Engineer: The target is a DUF5611 domain-containing protein from Cuniculiplasma, possibly just one domain of it.

Target sequence: MREYPVKKGYKTDVSTVMEKVGKFAKDAKANGEIITFTLPGLKKVDVECGKKNLFISTETDETYKEPMNSIKIFNNLLLELTGFDSKERKKRFSKL

Starting nanobody, numbered sequentially: EVQLVESGGGLVQAGGSLRLSCVASGIFSLDLGLAWYRQPPGNERDWVATIMEDLIFYADSVKGRFTVSRDNAKNTLYLQMNSLEPEDTATYYCWDEDEKIWGQGTLVTVSS

Folding the sequences together gives this model.
């Protein structure tokens, strides 16, 4: 799983995160602190609700024909969950 | 200002392998949201692969033959190209979608 910091004021409790995920996926299910769902091109997404951060893993669907759409949707999900877009994440949290 | 510099292109026989590098320079956006594109002679740029954090996507034409990787310590994105075919002949470009910048490109020529 990859760790995703969240913006100040964003909540990481299961209830809040489940509500936000519901904007993107109707198949979302919570098992304890982990929310599991699918997205176009991602046959499994797990979001683990940490104390201050989210932990996310994905499984890609190699047969999906619109990978740029999968990327777009995933970036929009991360923006909703964390408050950071991909450009902000690149500047603040990527360590090289 | 972020700059992308590709290298590793050259002449290779069909069936051969080549590894391309894209070195990012600048103080931000060093390893996320990068893509490889290629432009065959006389044609438009075609998407090859995108790495976005821990997601990797490939065009159908390169699946199983090309592999994207990165070395964050070197600010470098790699494209490992195996089982090269003459149809892979192109100038290969690195692209950052967020910064809207291209590298200068590196030429790959695959002879039969």

Analyst: Every structure and every effect on binding here comes from computation, not experiment.

Engineer: I only have budget for candidates that improve binding. Does D96P qualify?

Analyst: It doesn't; predicted binding goes down. Asp96 in CDR3 forms a salt bridge with the target's Lys90. Proline removes that charge and constrains the backbone, and either could explain why this candidate has no reliable pose.

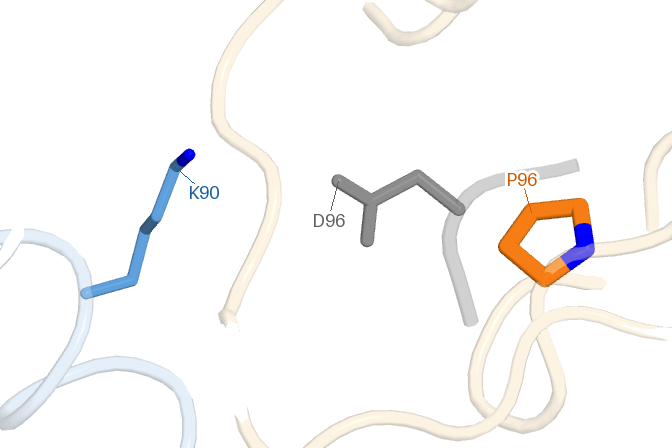
D96P near the target's Lys90, with the old side chain gray, the new one orange and target residues blue. Throughout, dashed lines are the polar contacts of just the one model drawn; the discussion ignores those that don't recur across predictions.

Engineer: How's binding affected by D31H, G33Q, T50K and F57S together?

Analyst: Very negatively, in the prediction. The two CDR1 positions contribute little contact beforehand, but in CDR2, Thr50 rests on the target's Ile71, and Phe57 covers its Thr60, Pro67, Ser70 and Ile71. Adding a charge and removing a ring probably suit that largely nonpolar patch poorly, though the pose is uncertain and no single mutation can be blamed.

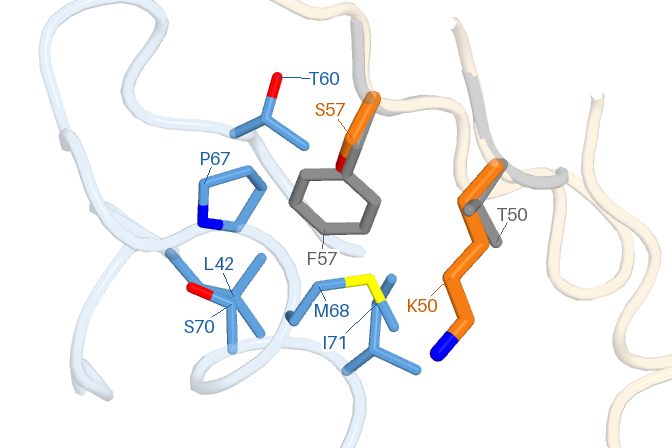
F57S and T50K laid onto the earlier pose, near the target's Pro67, Ser70 and Ile71.

Engineer: Is F57S alone an upgrade?

Analyst: No, a predicted downgrade, with no dependable pose. Serine is presumably too small and polar to replace the ring's packing against the target's Pro67 and Ile71.

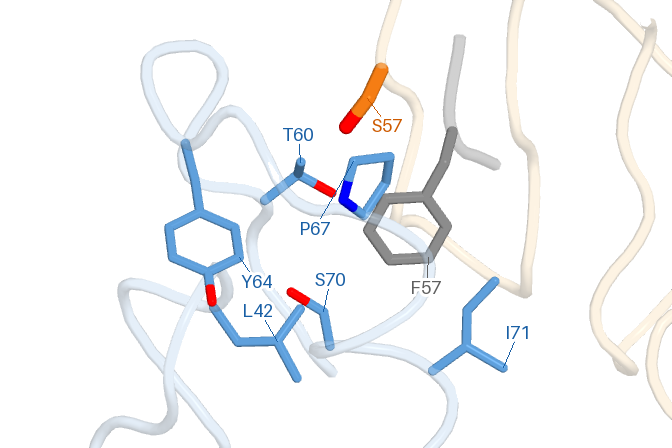
F57S beside the target's Thr60, Pro67, Ser70 and Ile71.

Engineer: Does L55Y reduce binding to the target?

Analyst: Yes, it's predicted to. Leu55 in CDR2 nestles against the target's Thr58 and Phe74. Tyrosine may be too bulky there, although the candidate can't be placed well enough to confirm a clash.

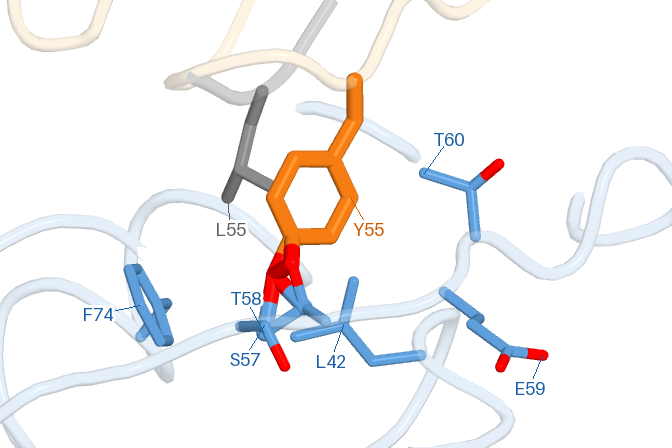
L55Y near the target's Leu42, Thr58 and Phe74.

Engineer: Does a candidate with F28I, D31E, T50Y and F57L earn a place in my budget?

Analyst: It doesn't; modelled binding falls. The mutations replace the rings lying against the target's Lys91 and Pro67, and put a large one where the binder's Thr50 meets the target's Ile71. Without a trustworthy pose, the cause stays open.

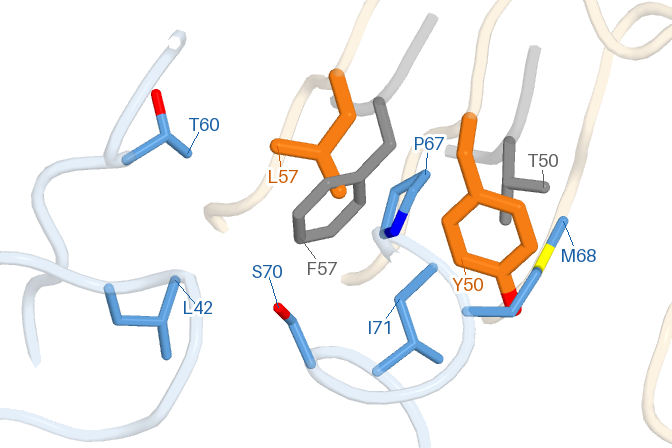
F57L and T50Y near the target's Pro67, Met68 and Ile71.

Engineer: How's binding affected by M52Y with D54I?

Analyst: Positively, by the prediction, so this becomes the running best. In CDR2, Tyr52 keeps methionine's contact with the target's Ile71, gives up Phe74 and adds a hydrogen bond to Asn75. Asp54 only grazes the target, whereas Ile54 settles against its Arg2, Ile56, Ser57, Thr58 and Phe74. The binder's Ile56 also gains a backbone hydrogen bond to the target's Thr60, while its Glu53 loses a salt bridge to the target's Arg2. Fuller packing and new hydrogen bonds plausibly outweigh that loss, but the two mutations share the credit.

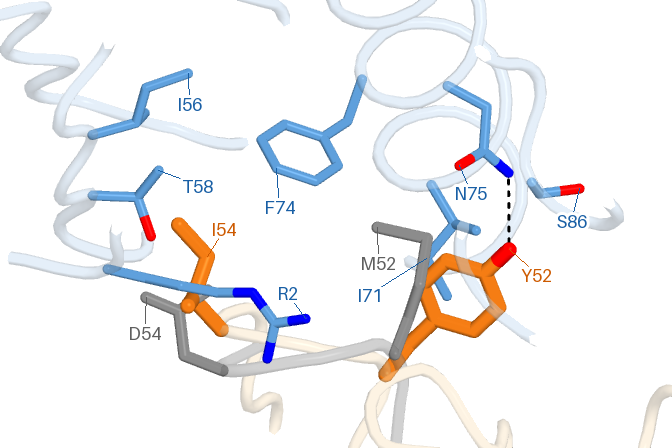
D54I and M52Y among the target's Arg2, Thr58, Ile71, Phe74 and Asn75.

Engineer: Is the combination of L32I, T50L, L55V and F57Y an upgrade?

Analyst: No, a computed downgrade. Leu50 gains packing on the target's Pro67, Met68 and Ile71, Ile32 reaches its Lys90, and Tyr57 hydrogen-bonds to its Ser70 and Gly41 backbone. However, the shorter Val55 loses the target's Thr58 and Ile71. That loss may outweigh the gains, but it isn't isolated.

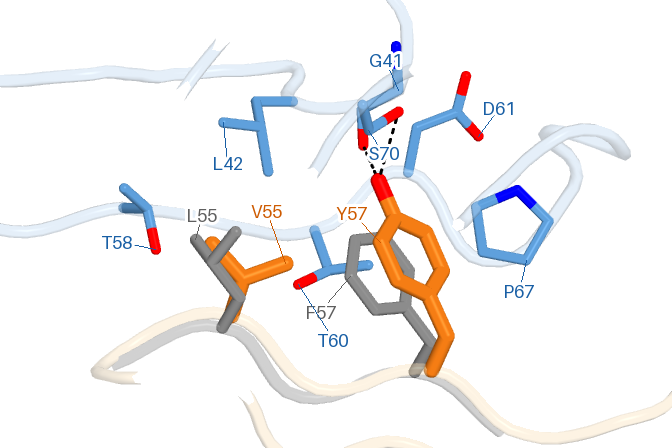
F57Y and L55V near the target's Gly41, Leu42, Thr58 and Ser70.

Engineer: Does E53D reduce binding?

Analyst: No, it increases predicted binding and joins the running best. Glu53 in CDR2 hydrogen-bonds to the target's Tyr4, touches Phe74 and pairs with Arg89. Asp53 keeps the first two contacts, adds packing on Tyr4 and pairs with Arg2 instead. The shorter acid seems to fit this arginine-flanked spot more snugly.

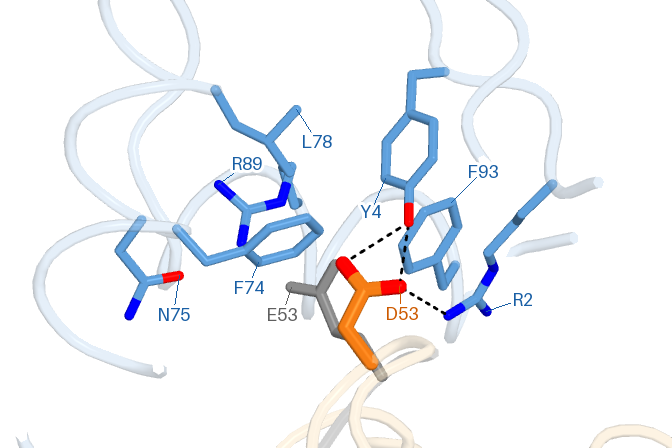
E53D among the target's Arg2, Tyr4, Phe74 and Arg89.

Engineer: Do S29D, L32Q, D53S and L55M together qualify as an improvement?

Analyst: They don't; expected binding goes down. Ser53 hydrogen-bonds to the target's Arg2 and Tyr4 but cannot form a salt bridge. Met55 loses the target's Thr58, Gln32 loses its Ser86 and Lys90, and Asp29 only brushes its Ser94. Any of these could contribute.

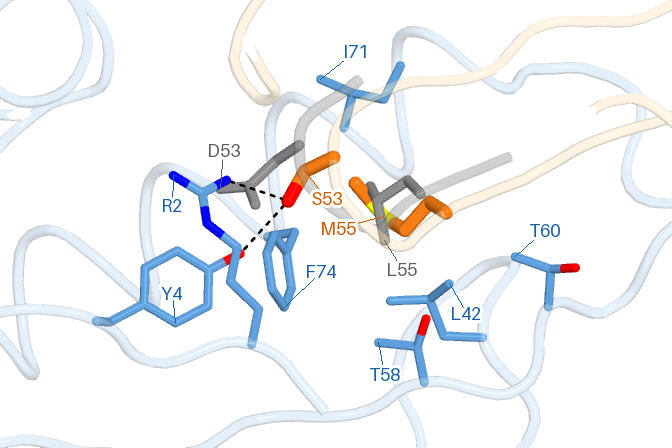
L55M and D53S near the target's Arg2, Tyr4, Thr58 and Phe74.

Engineer: How's binding affected by L55Y on the current running best?

Analyst: Very negatively, in the model, with no credible pose. Leu55 now sits among the target's Leu42, Thr58, Ile71 and Phe74. Two setbacks with tyrosine suggest a nonpolar hollow with little room for a ring and hydroxyl.

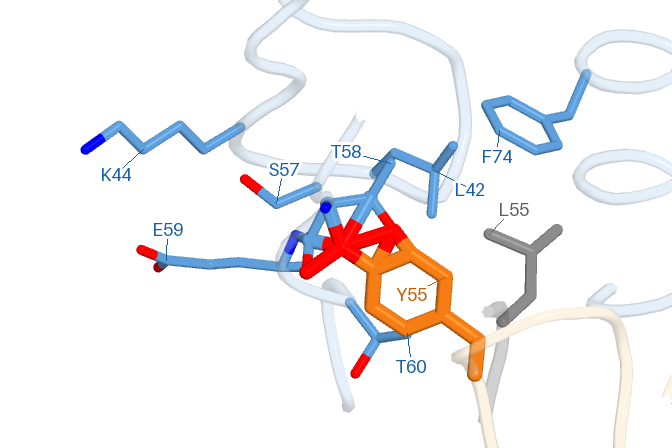
L55Y beside the target's Leu42, Thr58, Thr60 and Phe74.

Engineer: Is G33D an upgrade?

Analyst: Yes, a predicted upgrade, and it's carried forward. Gly33 in CDR1 makes no lasting contact, while aspartate lies against the target's Lys90 and forms a salt bridge with it. The binder's Leu32 and Glu99 lose their contacts with that lysine, so Asp33 may simply be a better-placed partner.

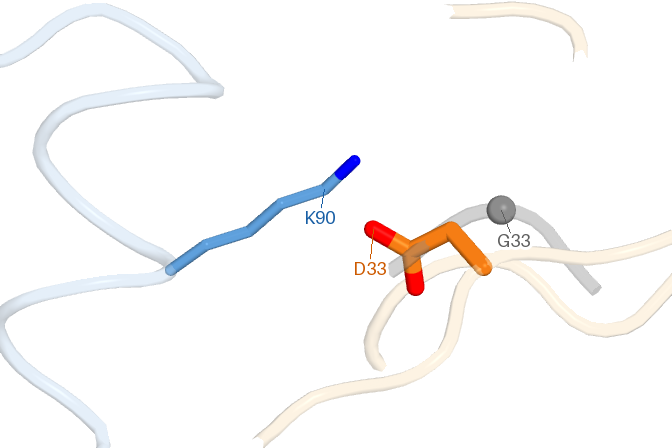
G33D beside the target's Lys90.

Engineer: Does D31G reduce binding?

Analyst: Yes, computed binding drops. In the running best, Asp31 in CDR1 forms a salt bridge with the target's Arg2. Glycine gives that up, and the neighboring Ser29 and Leu30 lose contact with the target's Lys90 and Ser94, respectively. Nothing appears to compensate in this candidate.

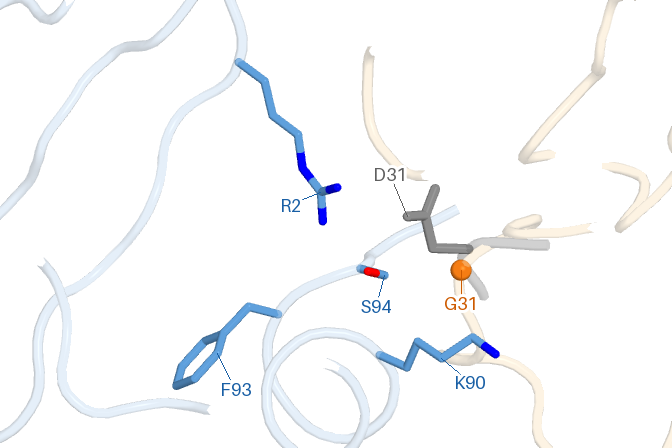
D31G near the target's Arg2, Lys90 and Ser94.

Engineer: Would D53Y be worth my budget?

Analyst: No; predicted binding falls sharply, and no convincing pose emerges. Asp53 at this stage pairs with both the target's Arg2 and Arg89 and hydrogen-bonds to its Tyr4. A bulky, neutral ring can't make those salt bridges and may crowd the site.

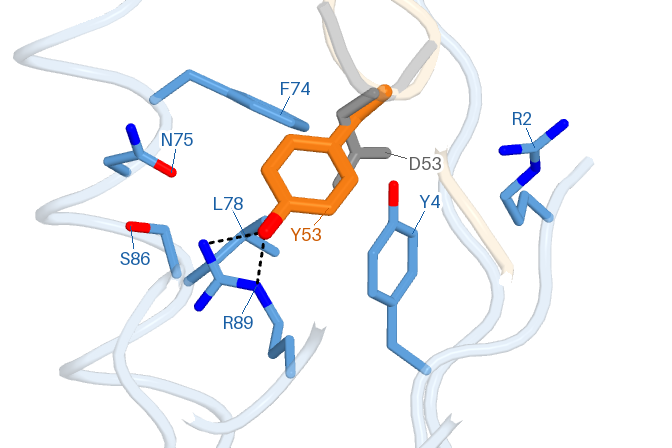
D53Y among the target's Arg2, Tyr4, Phe74 and Arg89.

Engineer: How's binding affected by E97I?

Analyst: It isn't, really, in the prediction, so the running best stays. Glu97 in CDR3 leans on the target's Met68, and isoleucine only skims it. Neither the charge nor that contact seems decisive here.

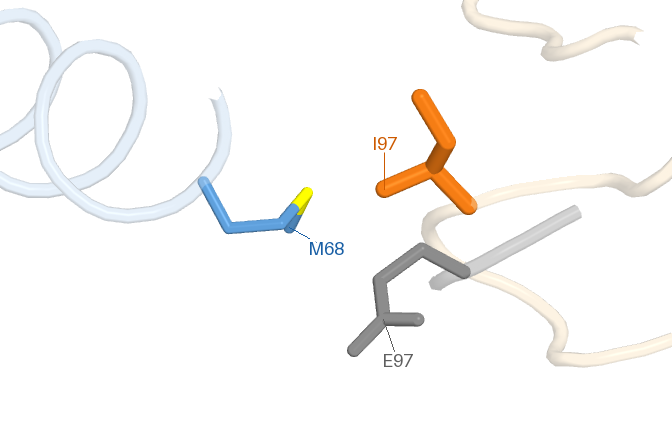
E97I beside the target's Met68.

Engineer: Is D31G with I56R an upgrade?

Analyst: No, a modelled downgrade. The binder's Arg56 keeps the hydrogen bond to the target's Thr60, which uses the backbone and needs no particular side chain. Gly31 again loses the bridge to the target's Arg2, the same neighboring contacts go, and Asp33 loses its bridge to the target's Lys90. A less well-anchored CDR1 is a plausible cause.

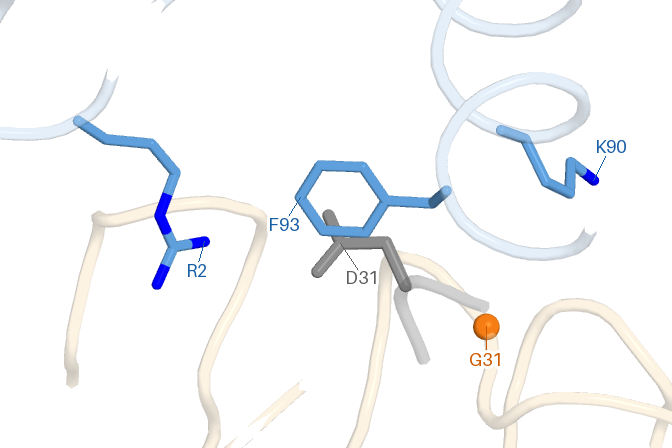
D31G near the target's Arg2, Lys90 and Phe93.

Engineer: Does F28D reduce binding?

Analyst: No, predicted binding holds, and the running best is unchanged. Phe28 in CDR1 has no consistent contact by now. Asp28 adds a backbone hydrogen bond to the target's Ser94, and Tyr52 gains a hydrogen bond to its Ser86, but neither brings an evident benefit.

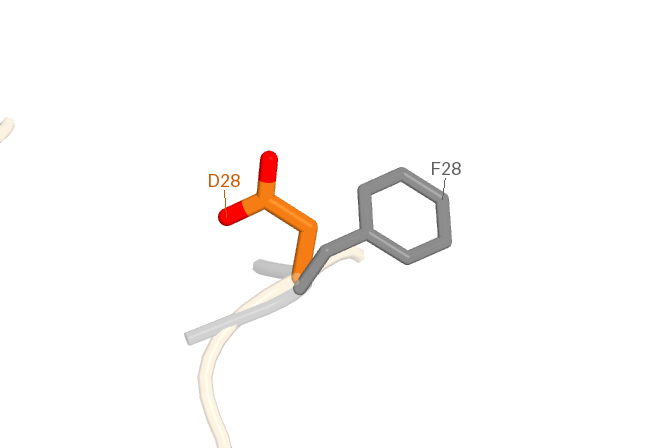
F28D, with no target residue close enough to be drawn.

Engineer: Do D31G, L34V, I56R and E97I together qualify for the budget?

Analyst: They qualify; predicted binding goes up, giving a new running best. Gly31 trades the bridge to the target's Arg2 for a backbone hydrogen bond to its Lys90. Arg56 keeps its backbone bond, Ile97 rests on the target's Met68, and Val34, like the leucine before it, makes no stable contact. The contacts don't really explain the gain, especially as several are lost elsewhere. Val34 might reposition CDR1 so that glycine suits it, but L34V is never tested alone.

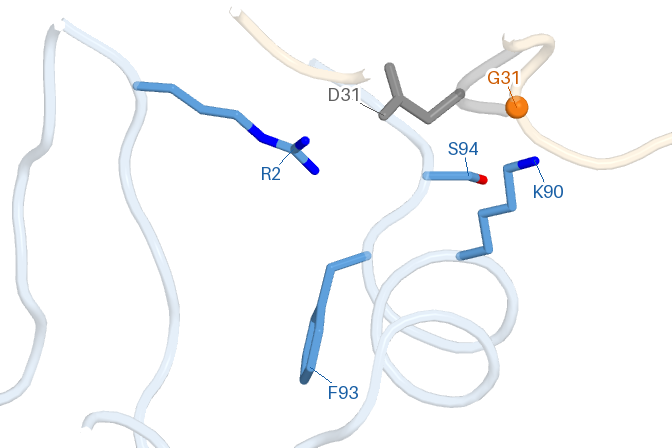
D31G near the target's Arg2, Lys90, Phe93 and Ser94.

Engineer: How's binding affected by Y52L?

Analyst: Very negatively, as computed, so Tyr52 stays. Leucine still touches the target's Ile71 but loses both the packing and the hydrogen bond with its Asn75. Tyrosine's reach and hydroxyl probably both matter.

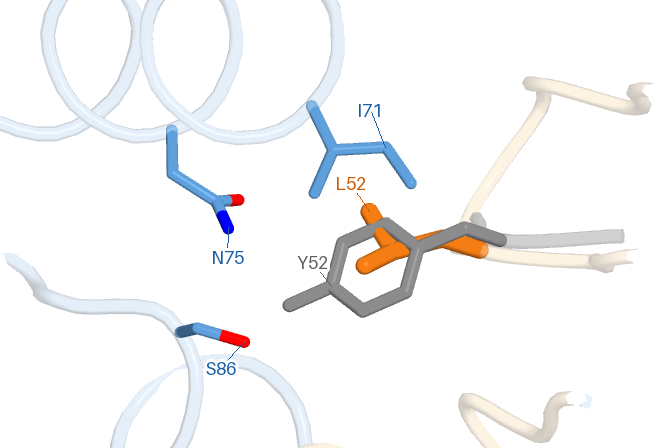
Y52L near the target's Ile71, Asn75 and Ser86.

Engineer: Which design is best overall?

Analyst: The one carrying D31G, G33D, L34V, M52Y, E53D, D54I, I56R and E97I. It's predicted to bind far better than the start, with a confidently modelled interface.

Final sequence: EVQLVESGGGLVQAGGSLRLSCVASGIFSLGLDVAWYRQPPGNERDWVATIYDILRFYADSVKGRFTVSRDNAKNTLYLQMNSLEPEDTATYYCWDIDEKIWGQGTLVTVSS

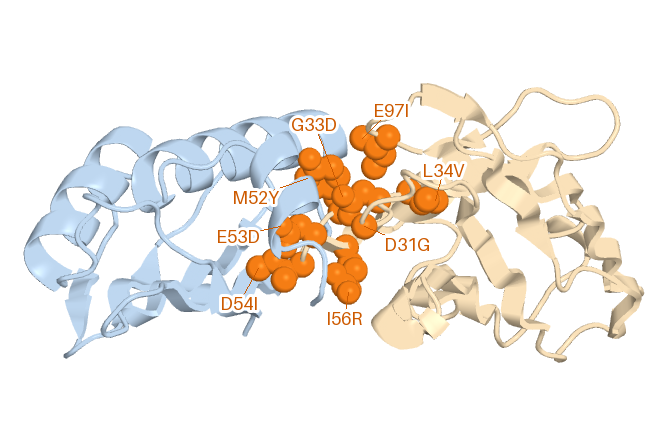
The final complex, with the target pale blue, the binder pale orange and side chains that differ from the start as orange spheres.

Engineer: What does this target want from a binder?

Analyst: The predictions favor an interface carried by CDR2. Ile54 and Leu55 supply branched, nonpolar side chains around the target's Thr58 and Phe74, and Phe57 lays a ring on its Pro67. Tyr52 reaches the target's Asn75 with a hydrogen bond, while Asp53 offers a short acid to its Arg2 and Tyr4. From CDR1 and CDR3, Asp33 and Asp98 pair with the target's Lys90.

In the binder, the predictions argue against tyrosine at 53 or 55, leucine at 52, serine at 57 and proline at 96. Positions 28 and 97 look tolerant, and glycine at 31 is favored only in combination with L34V, I56R and E97I.